# Side-chain swaps in a nanobody against a Cellulomonas DUF3048 protein

The target is a DUF3048 domain-containing protein from an unclassified Cellulomonas, possibly just one domain of it. The binding site spans several strands and neighbouring loops.

Target sequence: MVGGTPAGAVNITMSGYSQPSWTWDGGSGTWLRSEGGTPAVVRSGARLAATNVVVLRVTLVDTGTRDPAGNPVPETVLTGSGEALVATGGKTVKGTWTKGAKPEVLKLTGTDGQPVSLAPGNTWVEMVPTNGSVTAG

Starting nanobody (VHH): QVQLVESGGGLVQAGGSLRLSCVVSGSTFDNYVLGWYRQAPGKQRELVAAILSGGFTDYVDSVKGRFTISKDNAKKTVYLQMNSLKPEDTADYFCNLRSFLSPKNSVWGQGTQVTVSS

A model of the two together, with the target as the first chain:
Amino acid sequence: MVGGTPAGAVNITMSGYSQPSWTWDGGSGTWLRSEGGTPAVVRSGARLAATNVVVLRVTLVDTGTRDPAGNPVPETVLTGSGEALVATGGKTVKGTWTKGAKPEVLKLTGTDGQPVSLAPGNTWVEMVPTNGSVTAG
Amino acid sequence: QVQLVESGGGLVQAGGSLRLSCVVSGSTFDNYVLGWYRQAPGKQRELVAAILSGGFTDYVDSVKGRFTISKDNAKKTVYLQMNSLKPEDTADYFCNLRSFLSPKNSVWGQGTQVTVSS
């Protein structure tokens, strides 16, 4: 029942090398994913799509994990709370997320303190570091 | 214990501007949602604008383009700049602070009155 703000796109910068975006397709009622401007597709060639996109602003920690070249591979903190942006039905709703330890579920709360509802369909979760960016428009 | 003190209300003519302040004390001023609410006589209190500690902002449709919420972390203060005021903006304005975790940690200020004359 939350109204939200109309948006045609959700643009994310996770790093200089990872820039996913989601474009609302009113015809299908879904958001279509691109990476760095390149359309994402599934194995059949169809666009990678989601009814709902949930963006979680998350903290990264360096756990000492390194890739084969020796660069840090930080890990996402998956419990606690943070800011959230929920894209559903061609609109975005800003709020917060909370999640405790398993088996506790992720909770999404709007700026008004009320639960945020998702439309029936699949949901894609983007975990964006606090030093990344999220815009909608 | 967390306290919120609003200021900046007053009487202004339609089309005028006011800037409300909400000073927060007794809080770490992190991981919060701060909302400005308003309540006209005989009406329920309604959210007007919100700012999250990470910088996201949100507004009710009737004030979009006219009101701007902002914060100053060093002063632990949140502002509501109200431009192009209309008589229907007349109300008591309250700030509310809650942590990300629970509405039951919610704190209200005492309020500041805004009166917009035609």

Every structure and outcome here comes from computation, with no assay behind it. Numbering is sequential along each chain, not by an antibody scheme. Residues belong to the binder unless marked as the target's. Each round alters the current lead, the best design so far.

## Round 1: L52->F and F56->L

In CDR2, L52 rests against target E83 and G95, and F56 against target R57, E83 and K94. Does this pair improve binding?

Result: No, predicted binding falls sharply, and no reliable complex emerges. Added bulk at 52, the lost ring at 56, or both could be responsible.

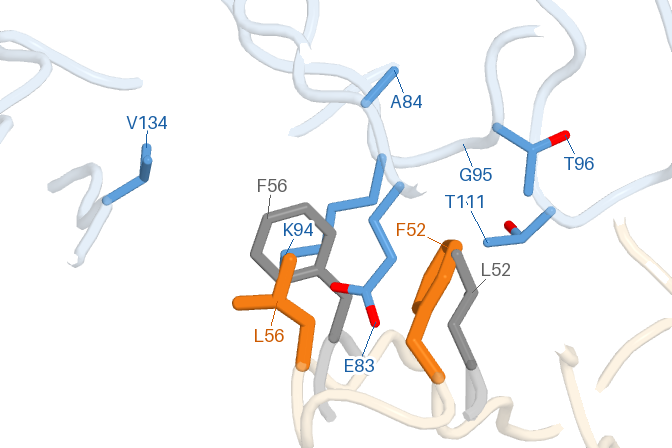
L52->F and F56->L near target E83, K94 and G95, with old side chains gray, new ones orange and target residues blue. Here and below, any dashes link polar atoms that lie close in one sampled model; the text goes by what most predictions agree on, which may be fewer bonds.

## Round 2: F100->L

F100, in CDR3, covers target S81, G82, E83 and T96. Does leucine improve recognition?

Result: No, modelled recognition is far worse, and the binder's placement becomes uncertain. A flat ring probably covers this patch of strands better than a branched chain.

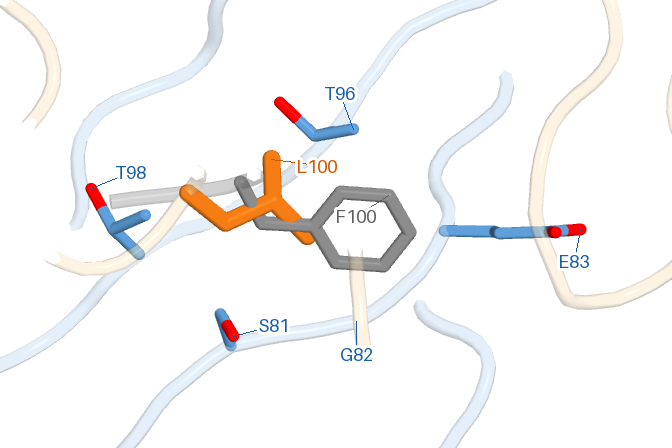
F100->L beside target S81, G82, E83 and T96.

## Round 3: S106->A

S106, in CDR3, has no steady contact with the target. Does alanine cost affinity?

Result: No, predicted affinity rises, and this becomes the current lead. A106 also lacks steady contact, so the effect is presumably indirect. V33 and L47 now meet target T111, and R98 meets target D112, while D58 loses its packing against target T111.

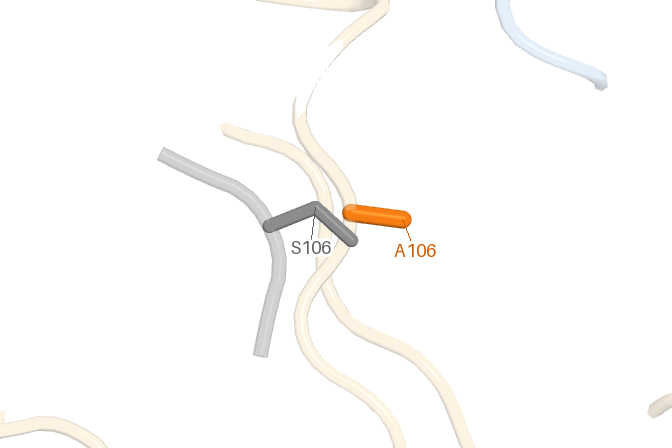
S106->A, with no target residue close enough to draw.

## Round 4: F56->I and L101->F

F56 now touches target R57, E83, L85 and K94. L101, in CDR3, only grazes target G80, S81 and T98. Is this variant a worse binder?

Result: Yes, it is predicted to bind far worse, with no dependable placement. Losing the ring at 56 is a plausible cause, but F101 may contribute.

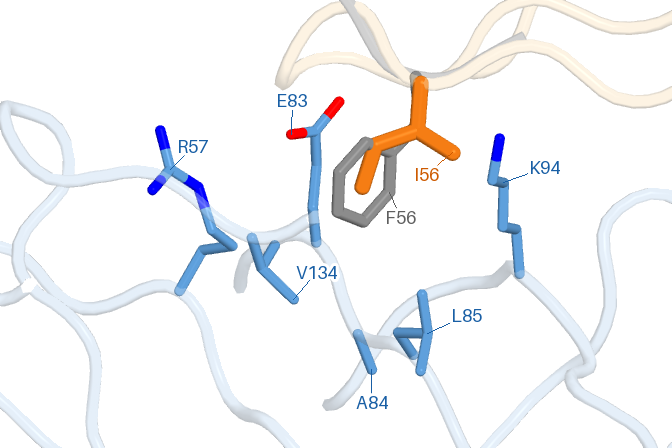
F56->I laid onto the earlier design's pose, near target R57, E83, L85 and K94.

## Round 5: G54->H and P103->H

G54, in CDR2, hydrogen-bonds through its backbone to target E83. P103, in CDR3, leans on target T109. Do two histidines leave binding unchanged?

Result: No, computed binding drops steeply, and the pose is unresolved. Either swap could disturb its loop, since glycine and proline both influence backbone shape.

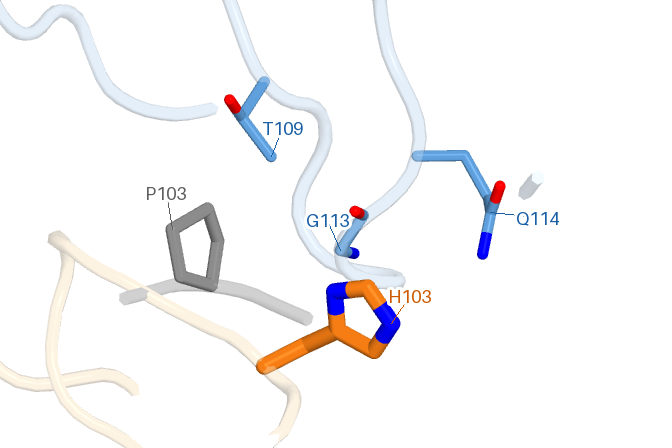
P103->H near target T109, G113 and Q114.

## Round 6: L52->M and F56->Y

L52 sits against target E83 and G95, and F56 against target R57, E83, L85 and K94. Is binding better than in the current lead?

Result: No, predicted binding declines. M52 adds contact with target K94. Y56 hydrogen-bonds to target R57 but leaves target L85 and K94, and G55 loses its backbone bond to target E83. The new bond may not repay these losses, though neither swap can be blamed alone.

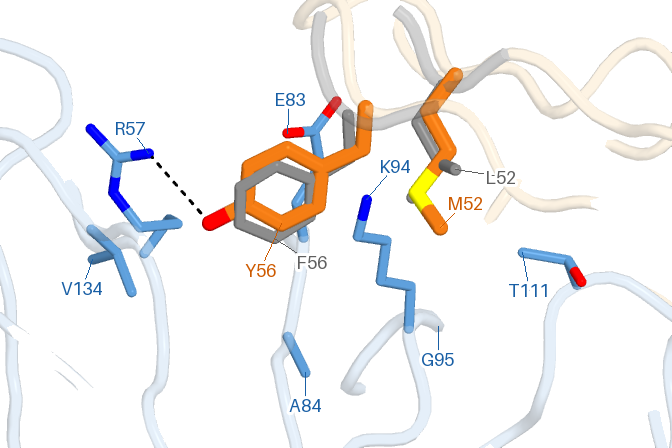
L52->M and F56->Y near target R57, E83, K94 and G95.

## Round 7: F56->W

F56 still lies across target R57, E83, L85 and K94. Does tryptophan improve recognition?

Result: Yes, modelled recognition improves, and W56 joins the current lead. It keeps those neighbours and adds target A84 and V134. The larger ring likely covers more nonpolar surface, including the carbon stems of the charged residues. That seems to outweigh lost hydrogen bonds, including G55 to target E83 and K64 to target T5.

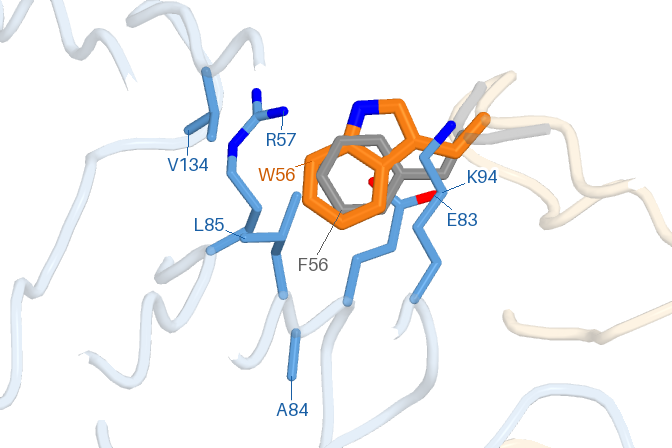
F56->W among target R57, E83, A84, L85, K94 and V134.

## Round 8: L52->W and Y59->M

L52 contacts target E83 and G95, while Y59, also in CDR2, just brushes target M1. Does this variant lose affinity?

Result: Yes, the predicted loss is large, and the binder finds no convincing position. Crowding at 52 is plausible, but M59 remains a suspect too.

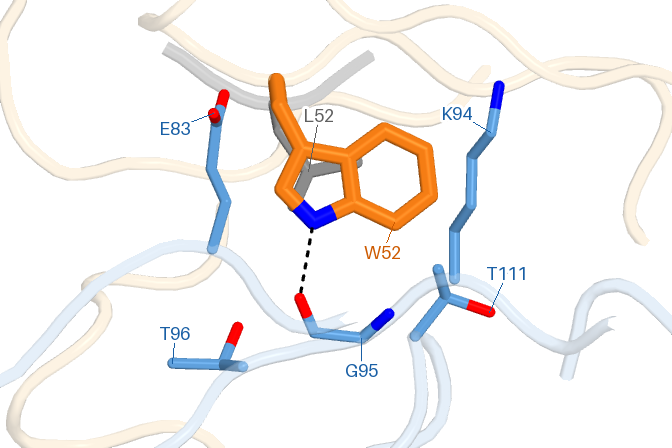
L52->W near target E83, K94 and G95.

## Round 9: D58->I

D58, in CDR2, hydrogen-bonds to target T111 and the backbone of target M1. Does isoleucine make a worse binder?

Result: Yes, expected binding is far weaker, with no trustworthy pose. Isoleucine's side chain cannot form either bond, which probably removes an anchor.

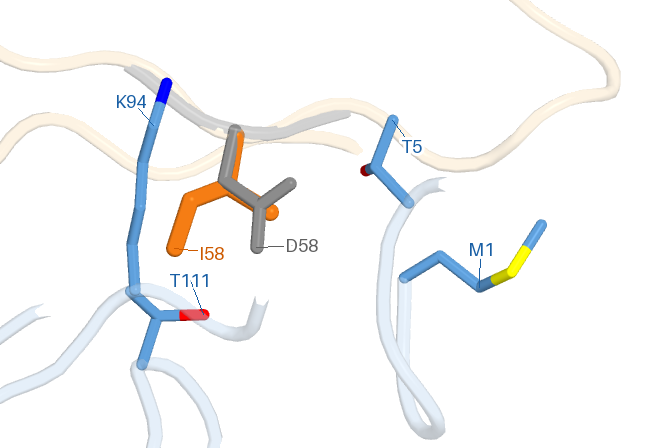
D58->I laid onto the earlier design's pose, near target M1 and T111.

## Round 10: F100->K

F100 lies over target S81, G82, E83 and T96. Does lysine leave binding unchanged?

Result: No, predicted binding goes down heavily. K100 hydrogen-bonds to target S81 and still touches target T96, but leaves target G82 and E83. Contacts elsewhere shift both ways. Despite the nearby acid, ring coverage appears more useful here than positive charge.

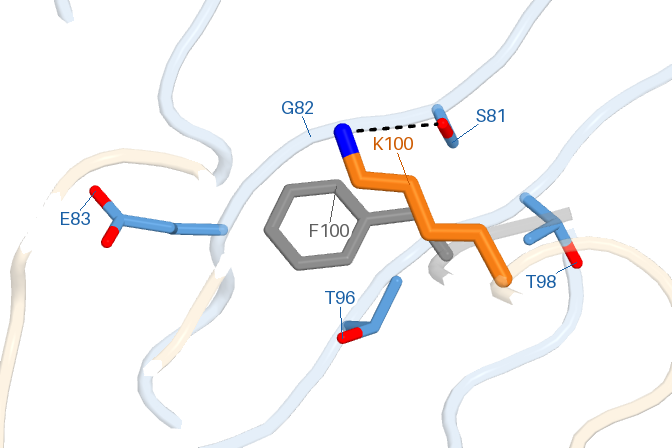
F100->K beside target S81, G82, E83 and T96.

## Round 11: W56->Y

W56 spans target R57, E83, A84, L85, K94 and V134. Does tyrosine improve binding?

Result: No, computed binding declines greatly. Y56 only skims target R57, E83, A84 and V134. Being aromatic is apparently not enough, and the smaller, hydroxyl-tipped ring seems to sit poorly here.

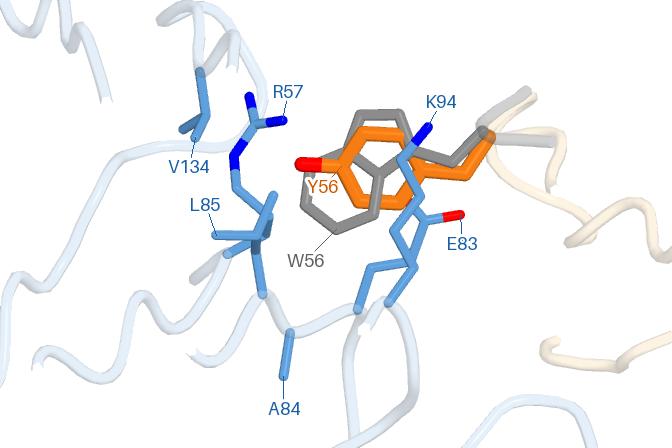
W56->Y near target R57, E83, A84 and V134.

## Round 12: F100->Y and L101->K

F100 covers target S81, G82, E83 and T96, and L101 touches target S81. Does this pair improve recognition?

Result: Yes, predicted recognition improves, and both swaps enter the current lead. Y100 stays against target G82, E83 and T96, hydrogen-bonds to target E83, and bonds through its backbone to target T98. K101 makes only glancing contact with target S81 and T98. A ring with an added polar partner is an appealing explanation, but the pairing leaves the credit unassigned.

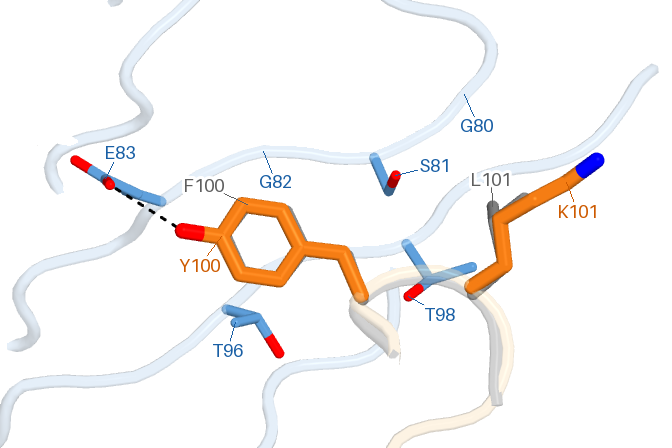
F100->Y and L101->K near target S81, E83, T96 and T98.

## Round 13: P103->V

P103 rests against target T109. Does valine cost affinity?

Result: Yes, modelled affinity falls. V103 touches target G113 instead. Some contacts appear elsewhere, but V33 leaves target T111, W56 leaves target V134, and R98 leaves target D112. Proline's rigidity may help hold CDR3 in place.

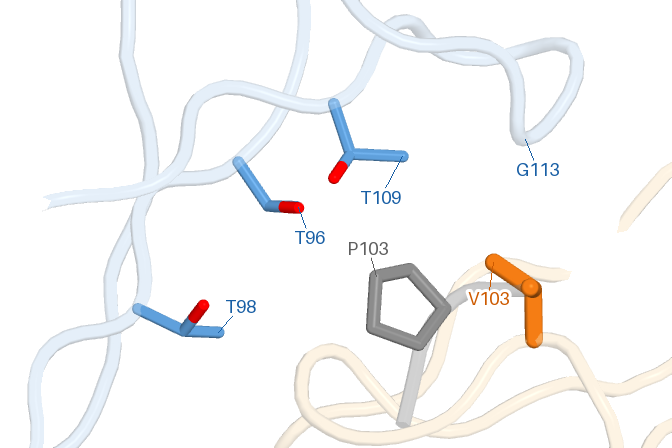
P103->V near target T109 and G113.

## Round 14: G54->R

G54 offers only its backbone hydrogen bond to target E83. Does arginine make a worse binder?

Result: No, it is predicted to bind about the same, so G54 stays. R54 keeps the bond, touches target E83 and T130, and hydrogen-bonds to the latter's backbone. Repulsion from nearby target R57 may cancel these gains.

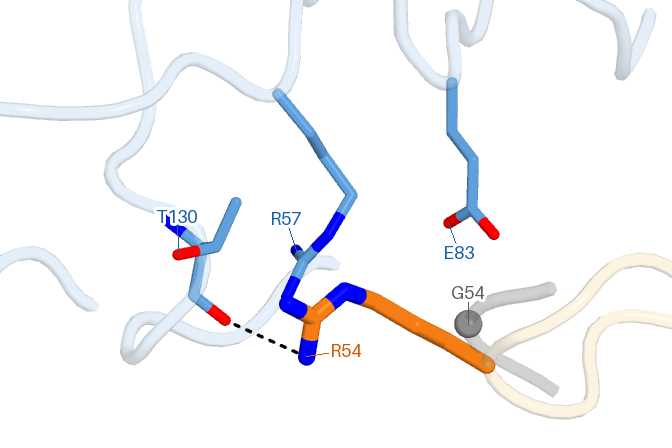
G54->R near target R57, E83 and T130.

## Round 15: G54->A

G54 again starts with just its backbone bond to target E83. Does alanine leave binding unchanged?

Result: No, predicted binding goes up, and A54 enters the current lead. It keeps the bond and nestles against target E83. The methyl group likely adds contact without bringing a positive charge near target R57.

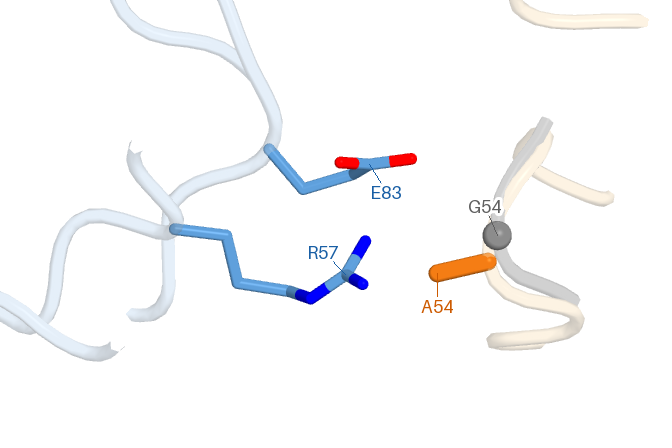
G54->A near target R57 and E83.

## Round 16: L52->K

L52 remains against target E83 and G95. Does lysine improve binding?

Result: No, computed binding is far worse, and no settled pose emerges. This snug spot may not tolerate a charge, particularly with target K94 close by.

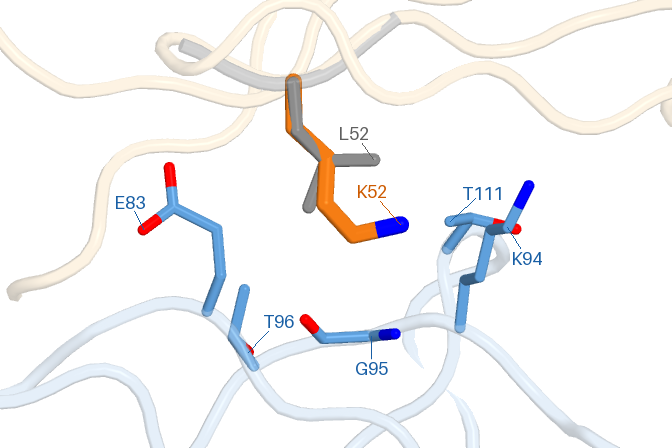
L52->K laid onto the earlier design's pose, near target E83, K94 and G95.

## What this target wants from a binder

The best design comes from round 15 and carries S106->A, F56->W, F100->Y, L101->K and G54->A. It is predicted to bind far better than the start, with a confidently modelled interface.

Final sequence: QVQLVESGGGLVQAGGSLRLSCVVSGSTFDNYVLGWYRQAPGKQRELVAAILSAGWTDYVDSVKGRFTISKDNAKKTVYLQMNSLKPEDTADYFCNLRSYKSPKNAVWGQGTQVTVSS

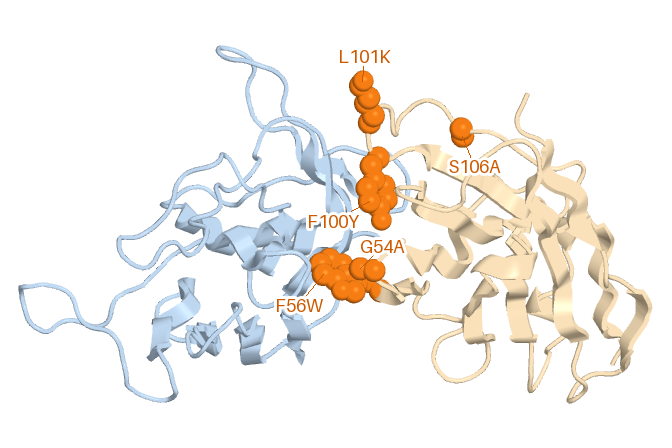
The final complex, with the target pale blue, the binder pale orange and side chains that differ from the start as orange spheres.

The predictions favor a CDR2 and CDR3 that converge on target E83. Position 56 does best with tryptophan, spread over target R57, E83, A84, L85 and K94. Position 100 suits an aromatic ring over target G82, E83 and T96, with tyrosine favored in the company of K101. Leucine fits at 52 and a small, neutral alanine at 54, while T57 holds target K94 through a backbone hydrogen bond.

At the target's T111 loop, the predictions favor keeping the D58 hydrogen bond, with V33, L47, A50 and R98 supplying surrounding contacts. Proline suits 103, against target T109, and alanine at 106 appears to help indirectly.

The models argue against lysine at 52, tyrosine in place of W56, isoleucine at 58, leucine or lysine at 100, and valine at 103. Aromatics at 52 and aliphatic chains at 56 also look unpromising, though they appear only in paired swaps.